Interviewer: A loop tryptophan, followed by a glutamine and an arginine, marks this site on the Klebsiella lipoprotein YedD.

The target sequence is: MMKKIVMAGALLTLAGCVQVDTYEAVVKAPAPAGLEGFWQSKGPQSAMVSPEAIATFIVTKDGDTLDCRQWQRVIAEPGKLMNRDNQVYNVTSSLDIYPIERNGNTLEYDRMTLTRVERLTPECEQAWKKNQTVSTTAQ

The starting minibinder, 67 residues long, is: NEEEEQEEDDRAFFKAQKKGFRLVEKAIKKLSGEAALKAIKKIIKNLKGFTEREKATMLKVYKKALQ

Structure prediction before any mutation:
């Protein structure tokens, strides 16, 4: 009776997990040089739910983010940049945690390749303006 | 709260959409022709939280992907 190679899978799972306690406890990190701006999926991608889907990722200098996905519905989630172990992540308000890797004008995010753009879609622009309006309503 | 319920519904929709796509991707890799189409139709039929219009759009897009 010989052991099978099953233990390696469990160890990898434990070593690969990034966790946070609560969204409020996440210490927001400022955007690294070159990460600030608008990033958008360039055409169809195999990691997207449809070739017609558009993924938009917005990063401010102060490390506030918006993850805006659109296909048949618009789903926009605010978030924070987080530095951990020399890796930059986006942590969404619903506690999804995505590593970010920038290569010049491309960004690897949630298994997608995004490119820098100068304009948002109308739908994600509306979501972004709503997010900013909430921050300015204190009088 | 209607706003909180809408946000939870949208998150559930997004997660179901991702799960459905992964099942369709597997079906396209393992099957071809009518068998793949039959599996895709079953996957879409079983999705919850989608309107019939949304399901029809998914079917149209995924049928095109089989070509």
């Amino acid at each position: 009776m010989m052991k099978k190679i099953v233990m390696a899978g469990a160890l990898l799972t434990l070593a690969g997990c990034v966790q946070v306690d609560t969204y409020e406890a996440v210490v927001k990190a400022p955007a690294p040089a070159g990460l600030e701006g608008f990033w958008q999926s360039k055409g169809p991608q195999s990691a997207m739910v449809s070739p017609e889907a558009i993924a938009t990722f917005i990063v401010t200098k102060d490390g506030d983010t918006l993850d805006c996905r659109q296909w048949q519905r618009v789903i926009a989630e605010p978030g924070k940049l987080m530095n951990r172990d020399n890796q930059v992540y986006n942590v969404t308000s619903s506690l999804d945690i995505y590593p970010i890797e920038r290569n010049g004008n491309t960004l690897e995010y949630d298994r997608m390749t995004l490119t820098r753009v100068e304009r948002l879609t109308p739908e994600c622009e509306q979501a972004w303006k709503k997010n900013q309006t909430v921050s300015t309503t204190a009088q | 709260n209607e706003e909180e319920e809408q946000e939870e519904d949208d998150r559930a929709f997004f997660k179901a959409q991702k799960k459905g796509f992964r099942l369709v991707e597997k079906a396209i890799k393992k099957l071809s022709g009518e068998a793949a189409l039959k599996a895709i139709k079953k996957i879409i039929k079983n999705l919850k939280g989608f309107t019939e219009r949304e399901k029809a759009t998914m079917l149209k897009v995924y049928k095109k992907a089989l070509q």

Designer: The structures and binding outcomes here are all computed, with no measured affinities behind them. Each round makes substitutions in the reference, the best binder so far.

Interviewer: Binder D10, in helix 1, forms a salt bridge with target R73. Before I order D10W, is it predicted to hurt binding?

Designer: Yes, predicted binding suffers, and the binder has no reliable placement. The bulky, uncharged ring presumably cannot replace the charge pairing.

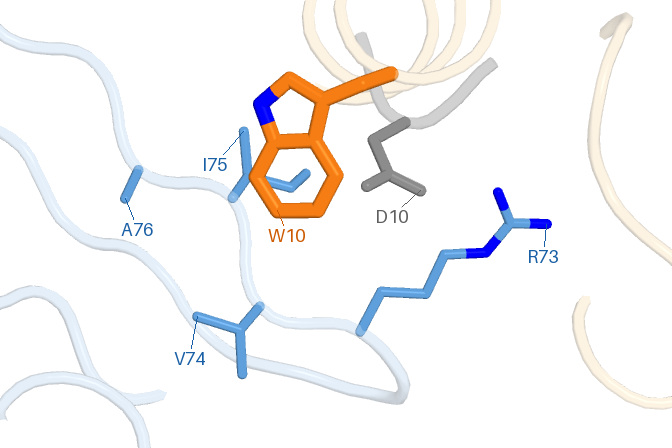
D10W beside target R73, V74, I75 and A76, with the old side chain gray, the new one orange and target residues blue. The close-ups each come from a single predicted structure, whose polar contacts are dashed; the text goes by what most predictions agree on, which may be fewer bonds.

Interviewer: Nearby, binder F13 lies against target R73 and I75. How would you classify F13Q?

Designer: Affinity-reducing, by prediction, with no convincing bound arrangement. Glutamine probably lacks the flat surface needed to cover those residues.

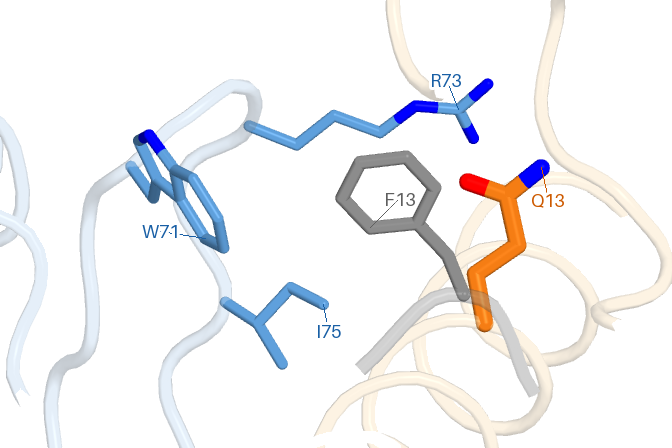
F13Q near target W71, R73 and I75.

Interviewer: Would F13Y, at that same spot, strengthen the grip?

Designer: Yes, predicted binding strengthens greatly, and this becomes the reference. Tyrosine keeps both contacts and hydrogen-bonds to the backbone of target Q72. It likely suits this spot by adding a polar tip while preserving the ring.

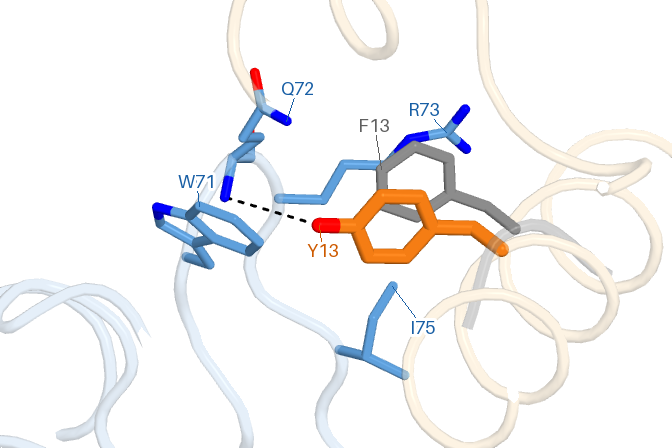
F13Y with target W71, Q72, R73 and I75.

Interviewer: Y13F/I28L removes that hydroxyl and alters helix 1's I28, which touches target M48. Does it hurt?

Designer: Yes, modelled binding suffers badly. F13 keeps its packing without the hydrogen bond, L28 finds no lasting contact, and binder R11 stops packing against target S94. Undoing the tyrosine could explain the drop, so leucine's share is unclear.

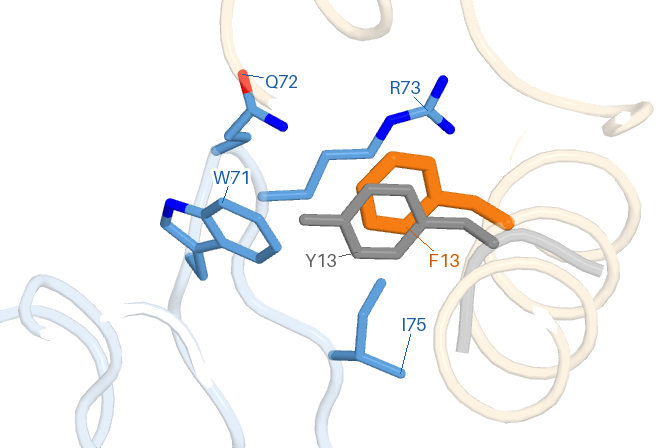
Y13F amid target W71, Q72, R73 and I75.

Interviewer: In helix 3, binder E54 pairs with target R73 and meets Q72 through packing and a backbone hydrogen bond. Classify E54D.

Designer: Strongly affinity-reducing in the prediction, with no dependable pose. The charge is unchanged, so aspartate, one carbon shorter, probably lacks the reach.

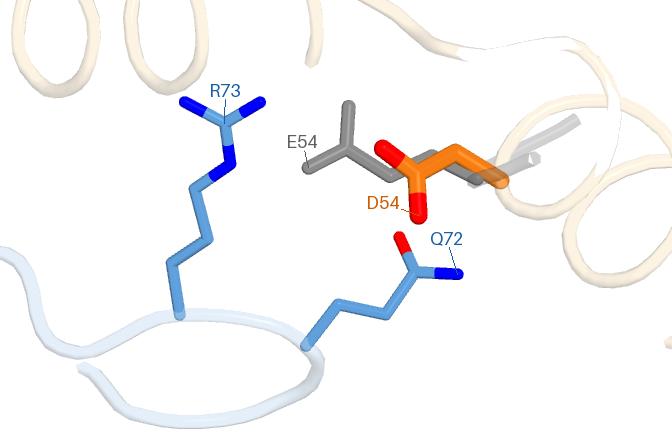
E54D beside target Q72 and R73.

Interviewer: Helix 1's Q17 rests on the target tryptophan, W71. Would Q17M tighten the hold?

Designer: No, the predicted grip weakens. Methionine still rests on W71, so the contacts don't explain the loss.

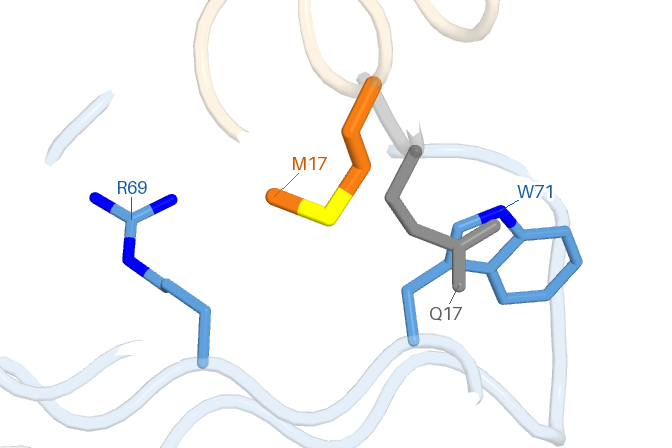
Q17M near target R69 and W71.

Interviewer: Y13F/I28K again changes the binder residues that bond to target Q72 and touch M48. Would ordering it cost me binding?

Designer: Yes, a large loss is predicted. F13 touches only target R73, K28 has no consistent partner, and binder E54 loses its backbone hydrogen bond, although binder Y62 gains contact with target W71. The missing hydroxyl probably matters again; lysine's effect isn't isolated.

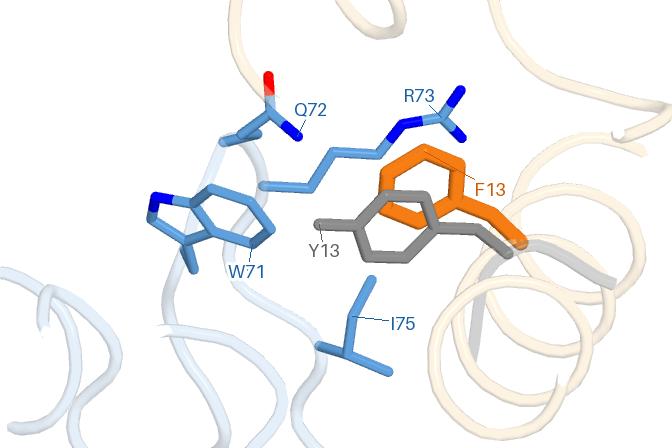
Y13F alongside target W71, Q72, R73 and I75.

Interviewer: Binder loop residue F50 has no stable target contact, and helix 3's R53 only grazes target Q72. Where does F50M/R53K fall?

Designer: Affinity-enhancing, as computed, and both substitutions enter the reference. Each new residue just brushes Q72. Binder L66 gains contact with target M48, while binder G49 loses its backbone hydrogen bond to target R73. That offers no clear explanation, and neither substitution can take sole credit.

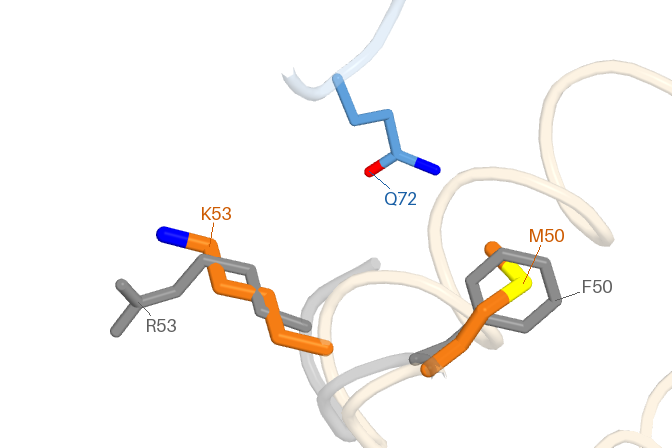
F50M/R53K near target Q72.

Interviewer: Binder M58, in helix 3, leans on target W71. Would M58Q improve the grip?

Designer: Yes, modelled binding strengthens, making this the reference. Q58 stays against W71. Binder F21, V24 and E25 gain contact with target M48, while helix 1 gives up contacts with target V49, W71 and Y98. A shift toward M48 may account for the benefit.

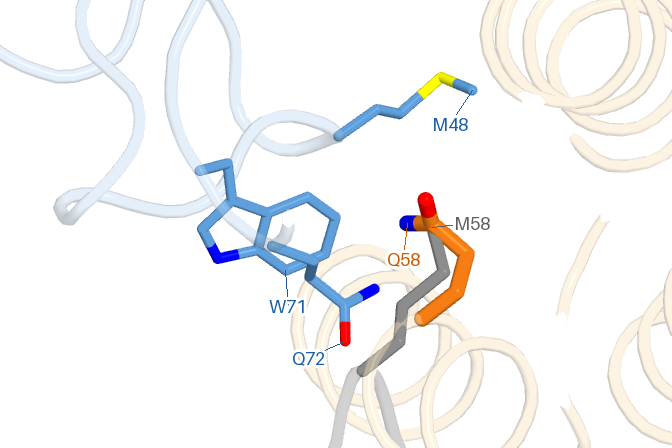
M58Q with target M48, W71 and Q72.

Interviewer: Binder D10 now touches target I75 besides pairing with R73. Does D10N do harm?

Designer: No, it's predicted to be essentially neutral, and the reference keeps D10. Asparagine hydrogen-bonds to R73 and still touches I75. Given the tryptophan result, a small polar partner may matter more than charge itself.

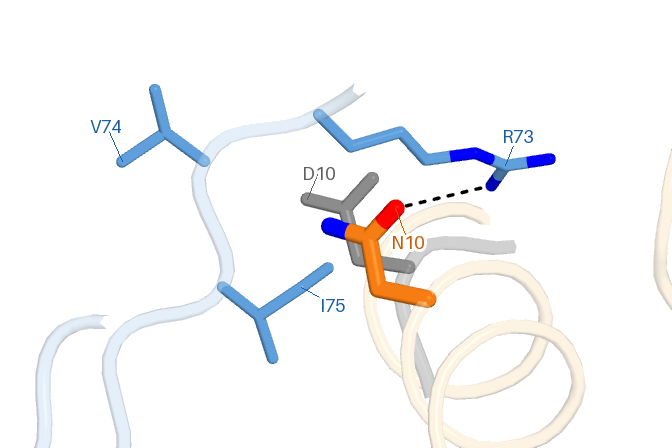
D10N beside target R73, V74 and I75.

Interviewer: Binder E54 still engages target Q72 and R73. How does E54D rate in this reference?

Designer: Sharply affinity-reducing again, by prediction, with no trustworthy placement. The same result in two backgrounds supports the idea that length matters here.

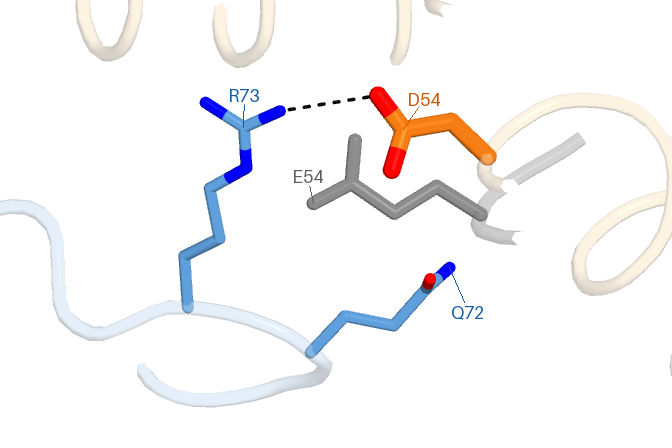
E54D with target Q72 and R73.

Interviewer: Helix 3's Y62 sits against target M48. Would Y62V bind more firmly?

Designer: No, the computed hold loosens. Valine still meets M48, but binder E25 and I28 leave it, and target V49 trades binder V61 for F21. The larger ring may support the surrounding packing.

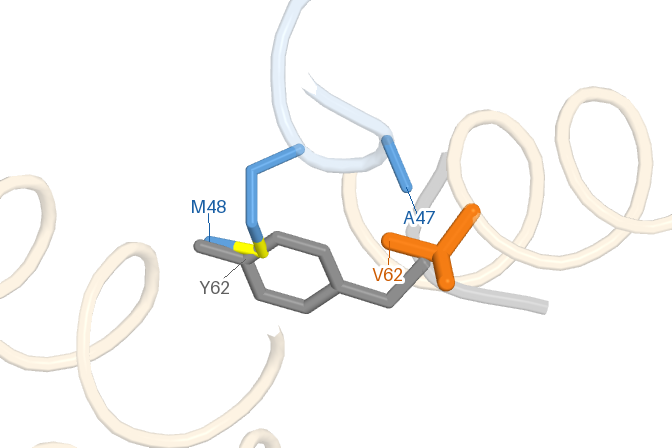
Y62V near target A47 and M48.

Interviewer: Binder F21 reaches target M48 from helix 1. Before F21V goes on the order sheet, does it hurt?

Designer: Yes, binding is expected to suffer. V21 retains that contact, but binder F14 comes away from target I75. The ring's bulk may help seat the helix.

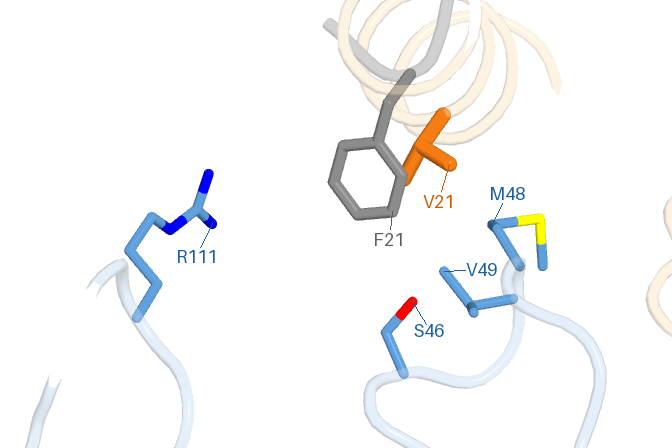
F21V among target S46, M48, V49 and R111.

Interviewer: Binder Y13 covers target R73 and I75, while E25, also in helix 1, touches target M48 and forms a salt bridge with R111. Classify Y13R/E25V.

Designer: Heavily affinity-reducing in the model, with no credible bound pose. Arginine could repel target R73, and valine cannot form the salt bridge, but their effects can't be separated.

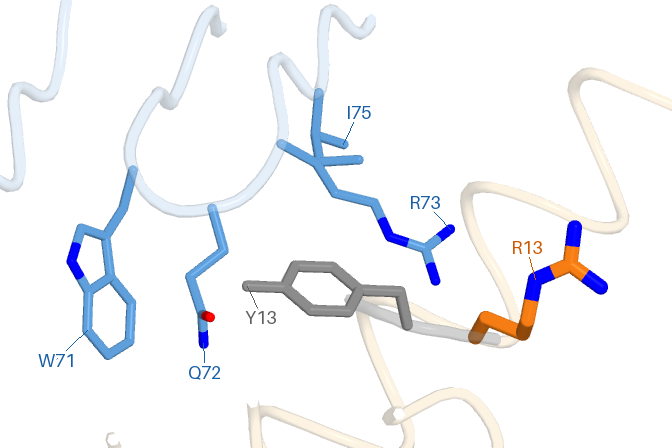
Y13R, with the variant laid onto the earlier design's pose, beside target W71, Q72, R73 and I75.

Interviewer: Binder I28 also contacts target M48. Would I28R strengthen the grip?

Designer: No, predicted binding weakens. R28 still touches M48 and binder Q17 regains target W71, but binder E25 loses both M48 and R111 on the target. The new positive charge may draw that glutamate away.

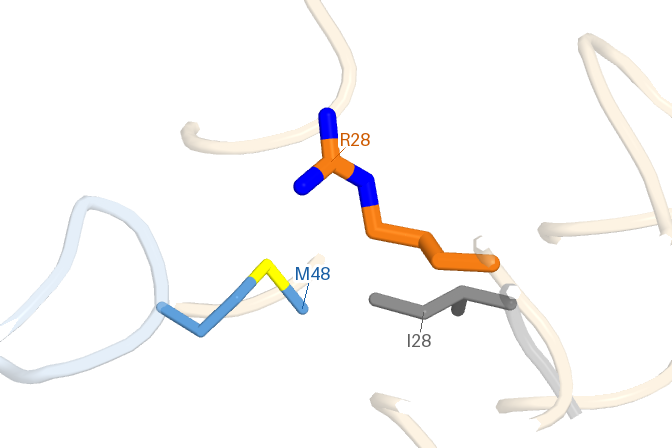
I28R beside target M48.

Interviewer: Helix 3's A65 nestles against target A47 and M48. Is A65E harmful?

Designer: Yes, predicted binding falls steeply. E65 keeps only A47, and binder V61 leaves target V49, though binder K18 and F21 gain contacts. A longer, charged side chain probably fits poorly against this close, nonpolar surface.

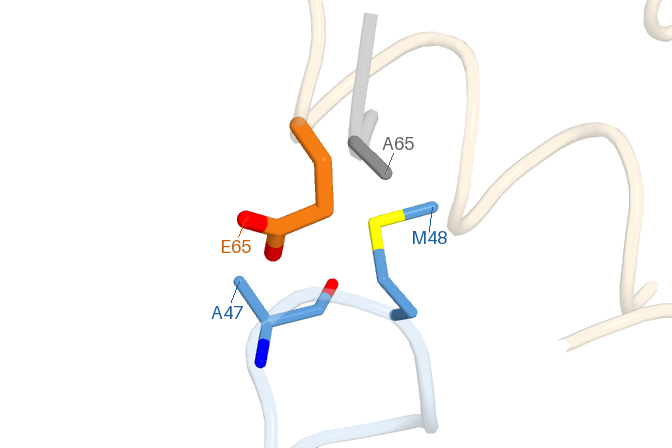
A65E near target A47 and M48.

Interviewer: Which variant ranks highest overall?

Designer: The one carrying F13Y/F50M/R53K/M58Q. It has a confidently modelled interface and is predicted to bind far better than the start.

Its sequence is: NEEEEQEEDDRAYFKAQKKGFRLVEKAIKKLSGEAALKAIKKIIKNLKGMTEKEKATQLKVYKKALQ

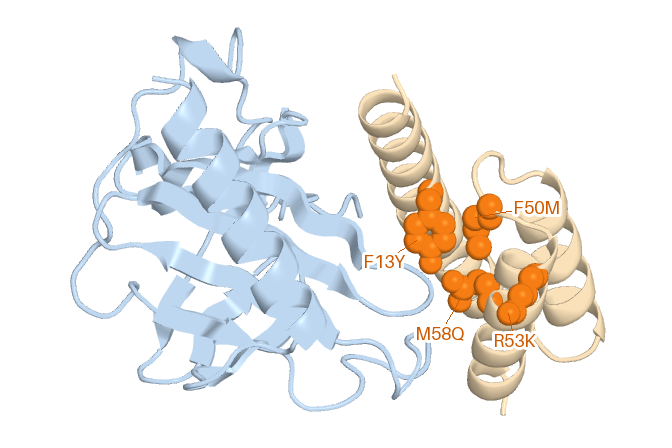
The whole final complex, with the target pale blue, the binder pale orange and side chains that differ from the start as orange spheres.

Interviewer: So what does this target want from a binder?

Designer: Around target Q72, R73 and I75, the predictions favor a small polar residue at binder position 10, tyrosine at 13 and glutamate's full reach at 54. The tyrosine's hydrogen bond is absent from the final model, so that bond may not be its whole advantage. Against target W71, they prefer glutamine to methionine at both binder positions 17 and 58. At the edge, binder M50 and K53 are supported only as a pair.

Around target M48, they favor aromatic rings at binder positions 21 and 62, isoleucine at 28 and a small alanine at 65, with binder E25 bridging to target R111. They argue against shrinking those rings to valine, losing the ring at 13, putting tryptophan at 10, shortening E54, or bringing charge to 28 or 65.